A nanobody against a Brevibacillus phage ABA sandwich domain

The site on this Brevibacillus phage ABA sandwich domain-containing protein poses a mixed chemical problem. Its strands expose nonpolar and aromatic side chains among acidic and basic ones, with a helix and loops alongside, so a binder has to cover greasy surface without stranding charges. Every structure and effect described here comes from computation, and none has been confirmed by experiment.

Target sequence: MTEQQIIETLATKVMGWEKRDLQELDYWYHDGKVICRRGNWNPLQNKADAWMIVKKLEQEFDAVCLMKEGEEWRFYVGRYDADEYEATAPTAQEAICNVAIKAVEATE

Starting nanobody, numbered sequentially along the chain: QVQLQESGGGLVQPGGSLRLSCAASGDVDRVFTIGWYRQSPGKQRELVATITSRGRTRHVYSVKGRFTISRENAKNAWYLQMNSLKPEDTGVYYCHAILPGIDQSWGQGTQVTVSS

Computed backbone of the complex, before any changes:
């Protein structure tokens, strides 16, 4: 997947956001509200944006854990007696996004 | 909350064996994954092995075939059997638990020294 495809998958399938164009400006939209400009949200790069994914996953999984392991980061999510997902990456943002993609793809 | 206490560290010659124990108290039934980590002087803490609540194990390459993570049937103690120890295995070994929510727990660590 390209970076843009990853971001759009995370926005739509993890966050549940919709694309909306208003007055020729591009937005993410949810629950009757504009969330942000589509170009201003990048959880692969921005820590605050990645944290929004963590908070969403915390609502859907029983355990959520981010760990620094040497020069890499590991992110884990799991449900009791059910599925679990994990990934390691050079940044916390990448580990979070990679796990979120794995979780979404498993439900397809 | 879950509290973890490691034991079983010590001084051993190269080629020797040690068995580390991690004893848990508190809400131990809520543990998802137990991991053993180690920290050598001047280095960052690194993963050694993990075991999930369903019993699935994972060992890092450098210890594969030499170390074995396992659990007690009562689910309140975990072990790391370390065989064929090498000087590069020297360090402080920590037990780590993944808990519900965003919670986690670390033990205080136990020293393992592999030297002649």
């Amino acid at each position: 997947m390209t970076e843009q495809q990853i971001i759009e998958t995370l926005a739509t399938k993890v966050m549940g956001w919709e694309k909306r164009d208003l007055q020729e400006l591009d937005y993410w939209y949810h629950d009757g509200k504009v969330i942000c400009r589509r170009g201003n949200w990048n959880p692969l790069q921005n820590k605050a944006d990645a944290w929004m994914i963590v908070k969403k996953l915390e609502q859907e999984f029983d355990a959520v854990c981010l760990m620094k392991e040497g020069e890499e980061w590991r992110f884990y999510v799991g449900r009791y007696d059910a599925d679990e997902y994990e990934a390691t990456a050079p940044t916390a943002q990448e580990a979070i996004c990679n796990v979120a993609i794995k979780a979404v793809e498993a439900t397809e | 909350q879950v509290q973890l206490q490691e034991s079983g560290g010590g001084l051993v010659q190269p080629g020797g064996s040690l068995r580390l124990s991690c004893a848990a108290s508190g809400d131990v039934d809520r543990v998802f994954t137990i991991g053993w980590y180690r920290q050598s002087p001047g280095k960052q803490r690194e993963l050694v092995a993990t075991i999930t609540s369903r019993g699935r194990t994972r060992h890092v390459y450098s210890v594969k075939g030499r170390f074995t993570i396992s659990r007690e049937n009562a689910k309140n103690a975990w072990y790391l059997q370390m065989n064929s120890l090498k000087p590069e295995d020297t360090g402080v070994y920590y037990c780590h638990a993944i808990l519900p929510g965003i919670d986690q727990s670390w033990g205080q660590g136990t020293q393992v020294t592999v030297s002649s």

The starting design is the first reference. Each step mutates the reference, and only a predicted improvement replaces it.

Engineered into the reference, the G101->Y mutation is predicted to loosen binding. In CDR3, the backbone of G101 hydrogen-bonds to the backbone of target D62 and V64. The tyrosine variant cannot be placed reliably, so crowding of this pairing by the ring is only a guess.

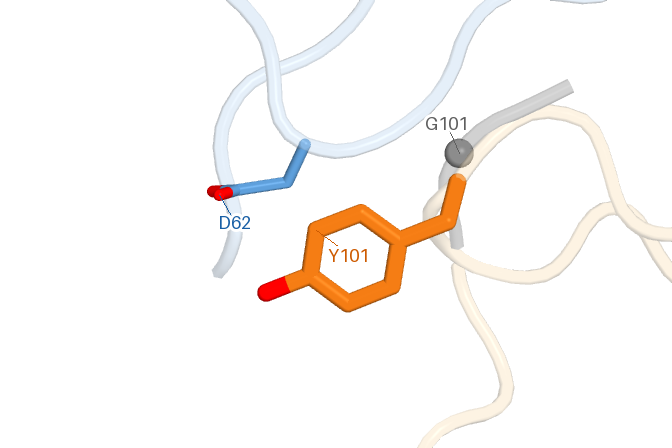
G101->Y near target D62, with the old side chain gray, the new one orange and the target's residues blue. Dashes in these pictures mark polar contacts in a single prediction; only those that persist from model to model count as bonds in the text.

The predicted binding outcome for G101->K, with the reference as the point of comparison, is a wash. Lysine is long but flexible and may be easier to accommodate than a ring. Its pose is uncertain, leaving the fate of the backbone bonds unknown.

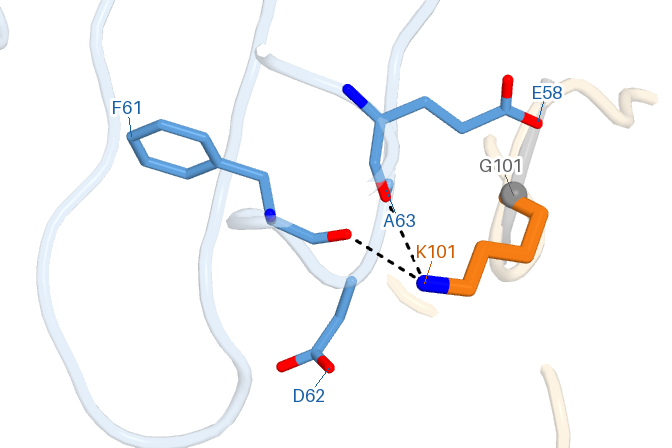
G101->K with target E58, F61, D62 and A63.

Relative to the reference, G101->S makes the modelled interaction neither stronger nor weaker. Even this small side chain leaves the placement in doubt. None of these replacements improves on glycine, which stays.

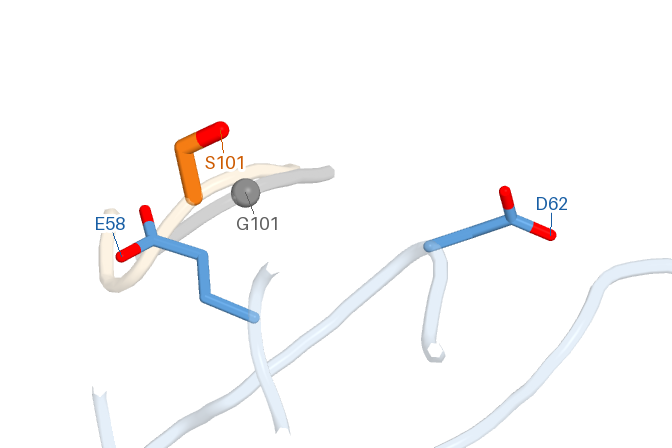
G101->S with target E58 and D62.

Assessed T33->I + I98->Y; the binder is predicted to underperform the reference. T33 in CDR1 only grazes target Y76, while I98 in CDR3 rests against target C65 and Y76. Enlarging both may overfill the space around that ring, but there is no dependable pose, and neither mutation can be singled out.

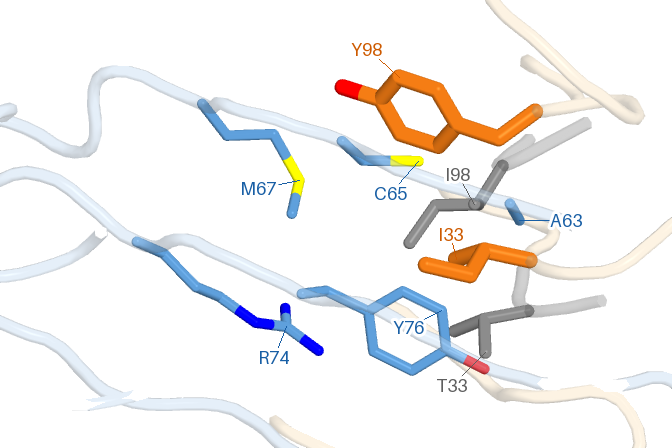
T33->I + I98->Y with target A63, C65, M67, R74 and Y76.

Summary for F32->S + H96->L: a predicted setback. F32 in CDR1 covers target D62, A63, G78, R79 and Y80, and H96 in CDR3 lies on target M67. Serine would leave much of that patch bare, a plausible cost, though the variant's placement is unresolved and the leucine may share the blame.

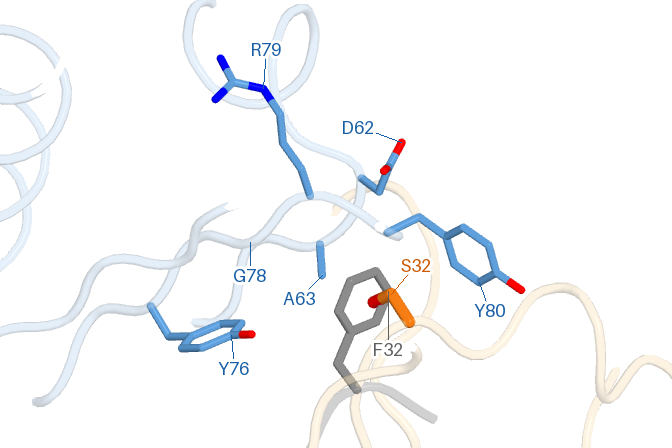
F32->S with target D62, A63, Y76, G78, R79 and Y80.

Model output for R54->E + R56->K: essentially unaltered binding. In the reference's CDR2, R54 skims target D81 and A82, and R56 forms a salt bridge with target E84. The variant docks differently, with E54 near the like charge of target E58 and K56 hydrogen-bonded to the backbone of target E58 and F61. The tie therefore says little about the original contacts.

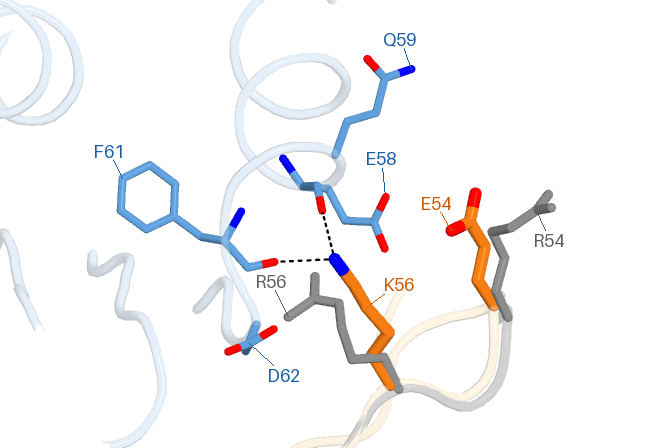
R54->E + R56->K with target E58, Q59, F61 and D62, the old binder laid onto the new pose.

Engineered into the reference, the T33->R + S53->R mutations are predicted to tighten binding. Where threonine hardly reached the target, R33 makes a salt bridge with target E86, despite sitting near the positive charge of target R74. In CDR2, S53 had no consistent partner, and R53 now leans on target Y80. Both long side chains reach new surface, so either may contribute. This pair becomes the reference.

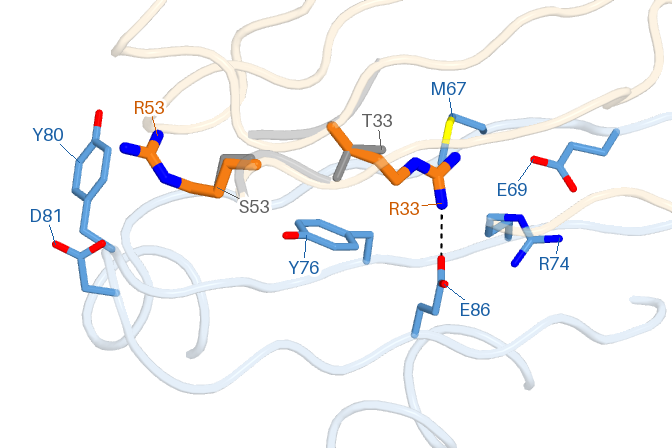
T33->R + S53->R with target M67, E69, R74, Y76, Y80, D81 and E86.

The predicted binding outcome for I102->F, set against the new reference, is a gain. I102 in CDR3 touches only target E58, whereas the phenyl ring reaches W51, V54 and E58 on the target's helix and V64 on its strand. Burying this largely nonpolar patch is the likely benefit. Elsewhere, framework Y37 meets target M67 and R53 gains a salt bridge with target D81, while binder R58 loses its bridge to target E86. F102 is carried forward.

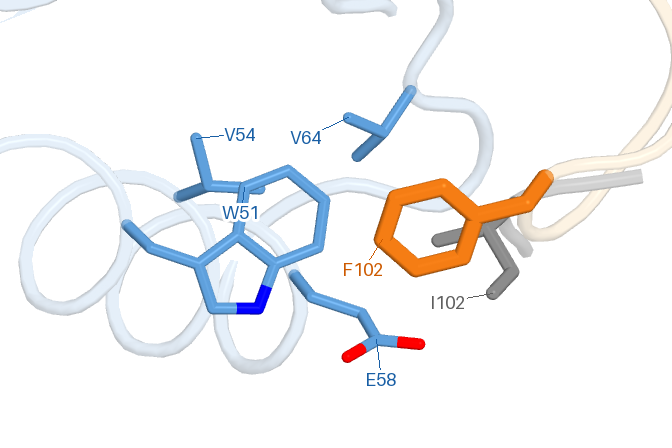
I102->F with target W51, V54, E58 and V64.

Relative to the reference, F32->Y makes the computed interaction neither stronger nor weaker. Tyrosine covers the same patch, apart from target Y76, which F32 touches in this reference. R53 picks up a hydrogen bond to target Y80, but the added hydroxyl brings no evident net benefit.

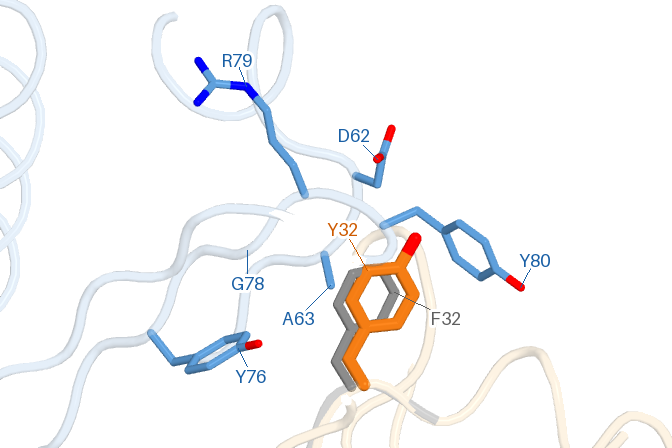
F32->Y with target D62, A63, Y76, G78, R79 and Y80.

Assessed F32->R; the binder is predicted to underperform the reference by a wide margin. No trustworthy pose emerges. Arginine would put a charge where the ring lies against target A63, G78 and Y80, close to target R79, and that patch probably prefers an uncharged cover.

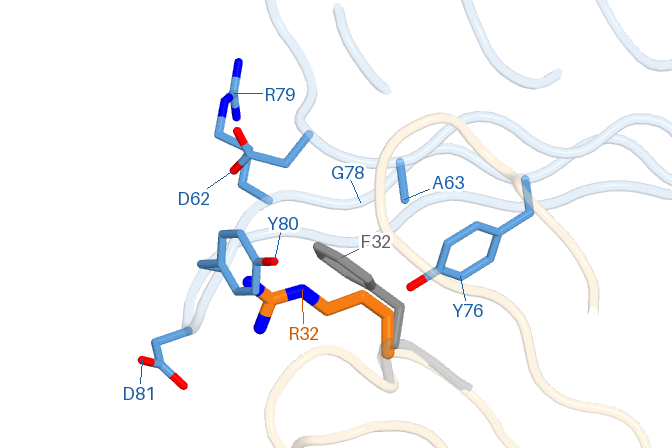
F32->R with target D62, A63, Y76, G78, R79, Y80 and D81, the variant laid onto the earlier pose.

Summary for R30->Y + F32->V: a neutral change in the prediction. In CDR1, valine retains only target A63 and Y80, while Y30 makes a backbone hydrogen bond to Y80, which R30 merely brushes in the reference. Binder R54 settles against target D81, R33 is no longer close to target R74, and Y37 loses its packing against target E69. Gains and losses may cancel.

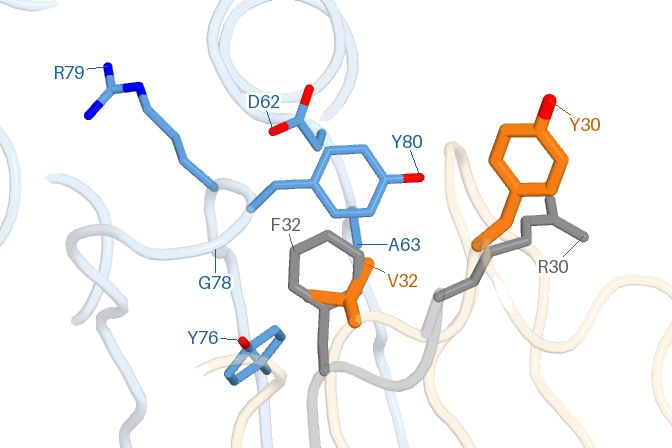
R30->Y + F32->V with target D62, A63, Y76, G78, R79 and Y80.

Model output for R33->K: no real change in binding. Like arginine in this reference, lysine lies along target Y76 and forms a salt bridge with target E86. It avoids the close approach to target R74 without a net gain, suggesting that this repulsion costs little. R33 stays.

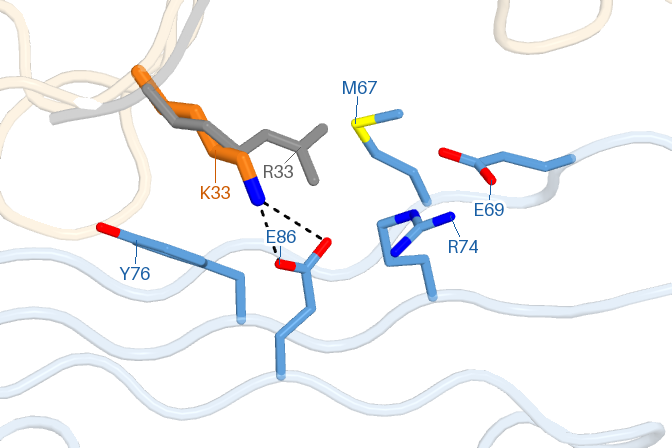
R33->K with target M67, E69, R74, Y76 and E86.

Engineered into the reference, the R33->P + P100->L mutations are predicted to loosen binding sharply. The binder shifts to another pose, where P33 touches target C65 and L100 touches target W51. Before, P100 in CDR3 lay at the fringe of target D62, A63 and Y80. Losing the salt bridge from R33 to target E86 is a likely cost, but moving a proline could also reshape either loop.

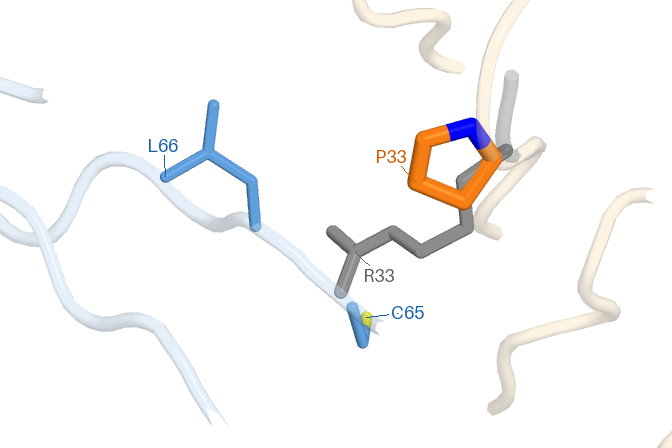
R33->P with target C65 and L66, the old binder laid onto the new pose.

The predicted binding outcome for T52->N, compared with the reference, is a gain. T52 in CDR2 simply rests against target E84. Asparagine keeps that contact and adds a hydrogen bond, its amide apparently well placed for the acid. Binder R58 also recovers its salt bridge with target E86, while F32 loses touch with target Y76. N52 joins the reference.

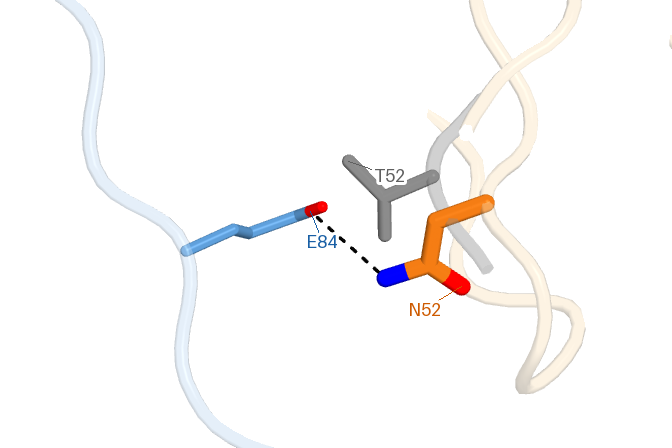
T52->N with target E84.

Relative to the reference, R33->Y makes the modelled interaction much weaker. Tyrosine still lies on target Y76 and even hydrogen-bonds to target E86, but the salt bridge is gone. Since lysine was tolerated here, the positive charge seems to matter, though the rigid ring may also fit poorly.

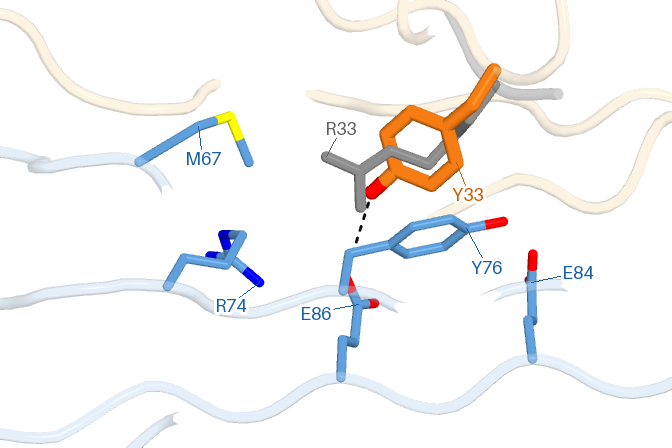
R33->Y with target M67, R74, Y76, E84 and E86.

Assessed H96->W + L99->Y; the binder is predicted to fall far below the reference. In CDR3, H96 sits against target M67 and L99 has only a glancing contact with target A63. The larger rings may crowd the strand or distort the loop, but the model finds no convincing placement, so the cause stays open.

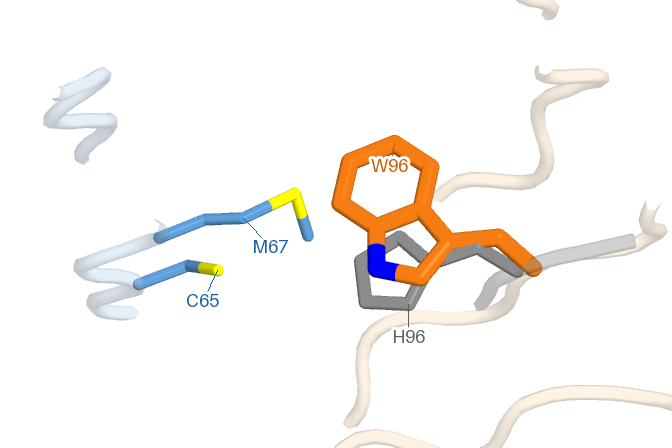
H96->W with target C65 and M67.

Summary for R54->T + P100->M: a predicted setback. Both positions move from marginal to closer contact, T54 with target D81 and M100 with target Y80. R53 also hydrogen-bonds to target Y80, and binder Q104 reaches target C65. These added contacts do not explain the loss.

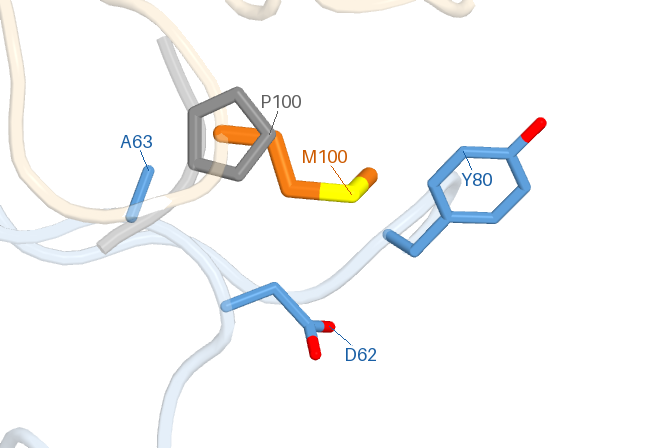
P100->M with target D62, A63 and Y80.

Model output for R54->N + P100->I: binding about as before. N54 stays at the edge of target D81, and I100 gains a closer contact with target Y80. Binder F102 and Q104 reach target C65, F32 trades target D62 for Y76, R33 eases away from target R74, and N52 loses its packing against target E84. Contacts are rearranged without apparent profit, so R54 and P100 remain.

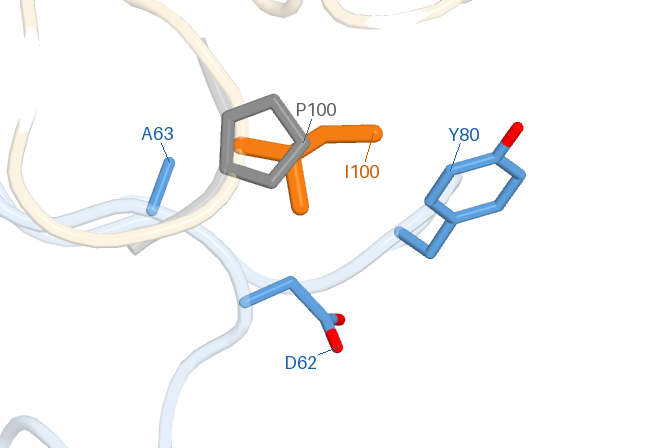
P100->I with target D62, A63 and Y80.

Engineered into the reference, the V31->I + F32->L mutations are predicted to tighten binding. In CDR1, I31 just reaches target Y80, where valine had no lasting contact. L32 gives up target D62 but still covers A63, G78, R79 and Y80. The backbone of R30 hydrogen-bonds to target Y80, P100 closes against that residue, and R33 is no longer near target R74. The loop may seat better around Y80, although the two mutations cannot be credited separately. Both are kept.

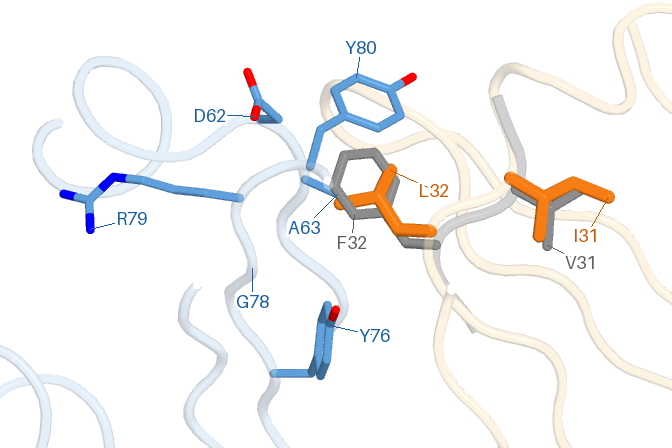
V31->I + F32->L with target D62, A63, Y76, G78, R79 and Y80.

This last variant is the best overall, carrying V31->I + F32->L + T33->R + T52->N + S53->R + I102->F. Its predicted binding is far better than that of the start, and its interface is modelled with confidence.

Final sequence: QVQLQESGGGLVQPGGSLRLSCAASGDVDRILRIGWYRQSPGKQRELVATINRRGRTRHVYSVKGRFTISRENAKNAWYLQMNSLKPEDTGVYYCHAILPGFDQSWGQGTQVTVSS

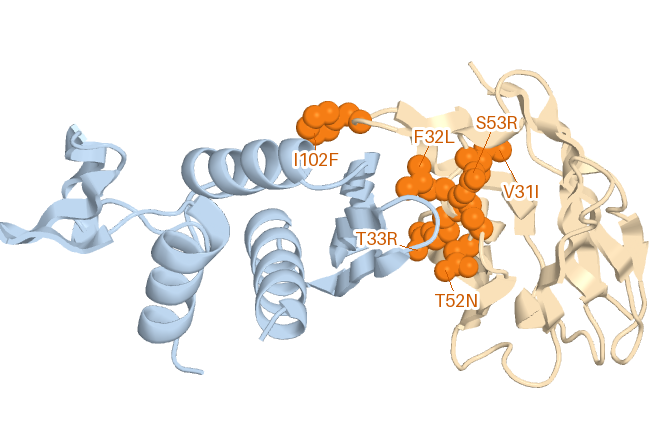
The whole final complex, with the target pale blue, the binder pale orange and the side chains that differ from the start as orange spheres.

The predictions favor nonpolar cover on two target patches: phenylalanine at binder position 102 against W51, V54 and V64, and an uncharged, hydrophobic side chain at 32 over A63, G78 and Y80. An aromatic ring is optional at 32, where leucine, paired with I31, does best. Along the target's strand, they favor retaining G101 with its backbone bonds to D62 and V64, I98 on C65 and Y76, and H96 on M67, with framework Y37 bonded to E69.

For the target's acids, the predictions favor arginine or lysine at binder position 33 facing E86, supported by R58, along with asparagine at 52 for E84 and arginine at 53 for D81 and neighboring Y80. They disfavor arginine at 32 and tyrosine at 33 or 101. Larger aromatics at 96, 98 and 99 also fare poorly, though only tried in paired mutations, and no variant that replaces P100 comes out ahead.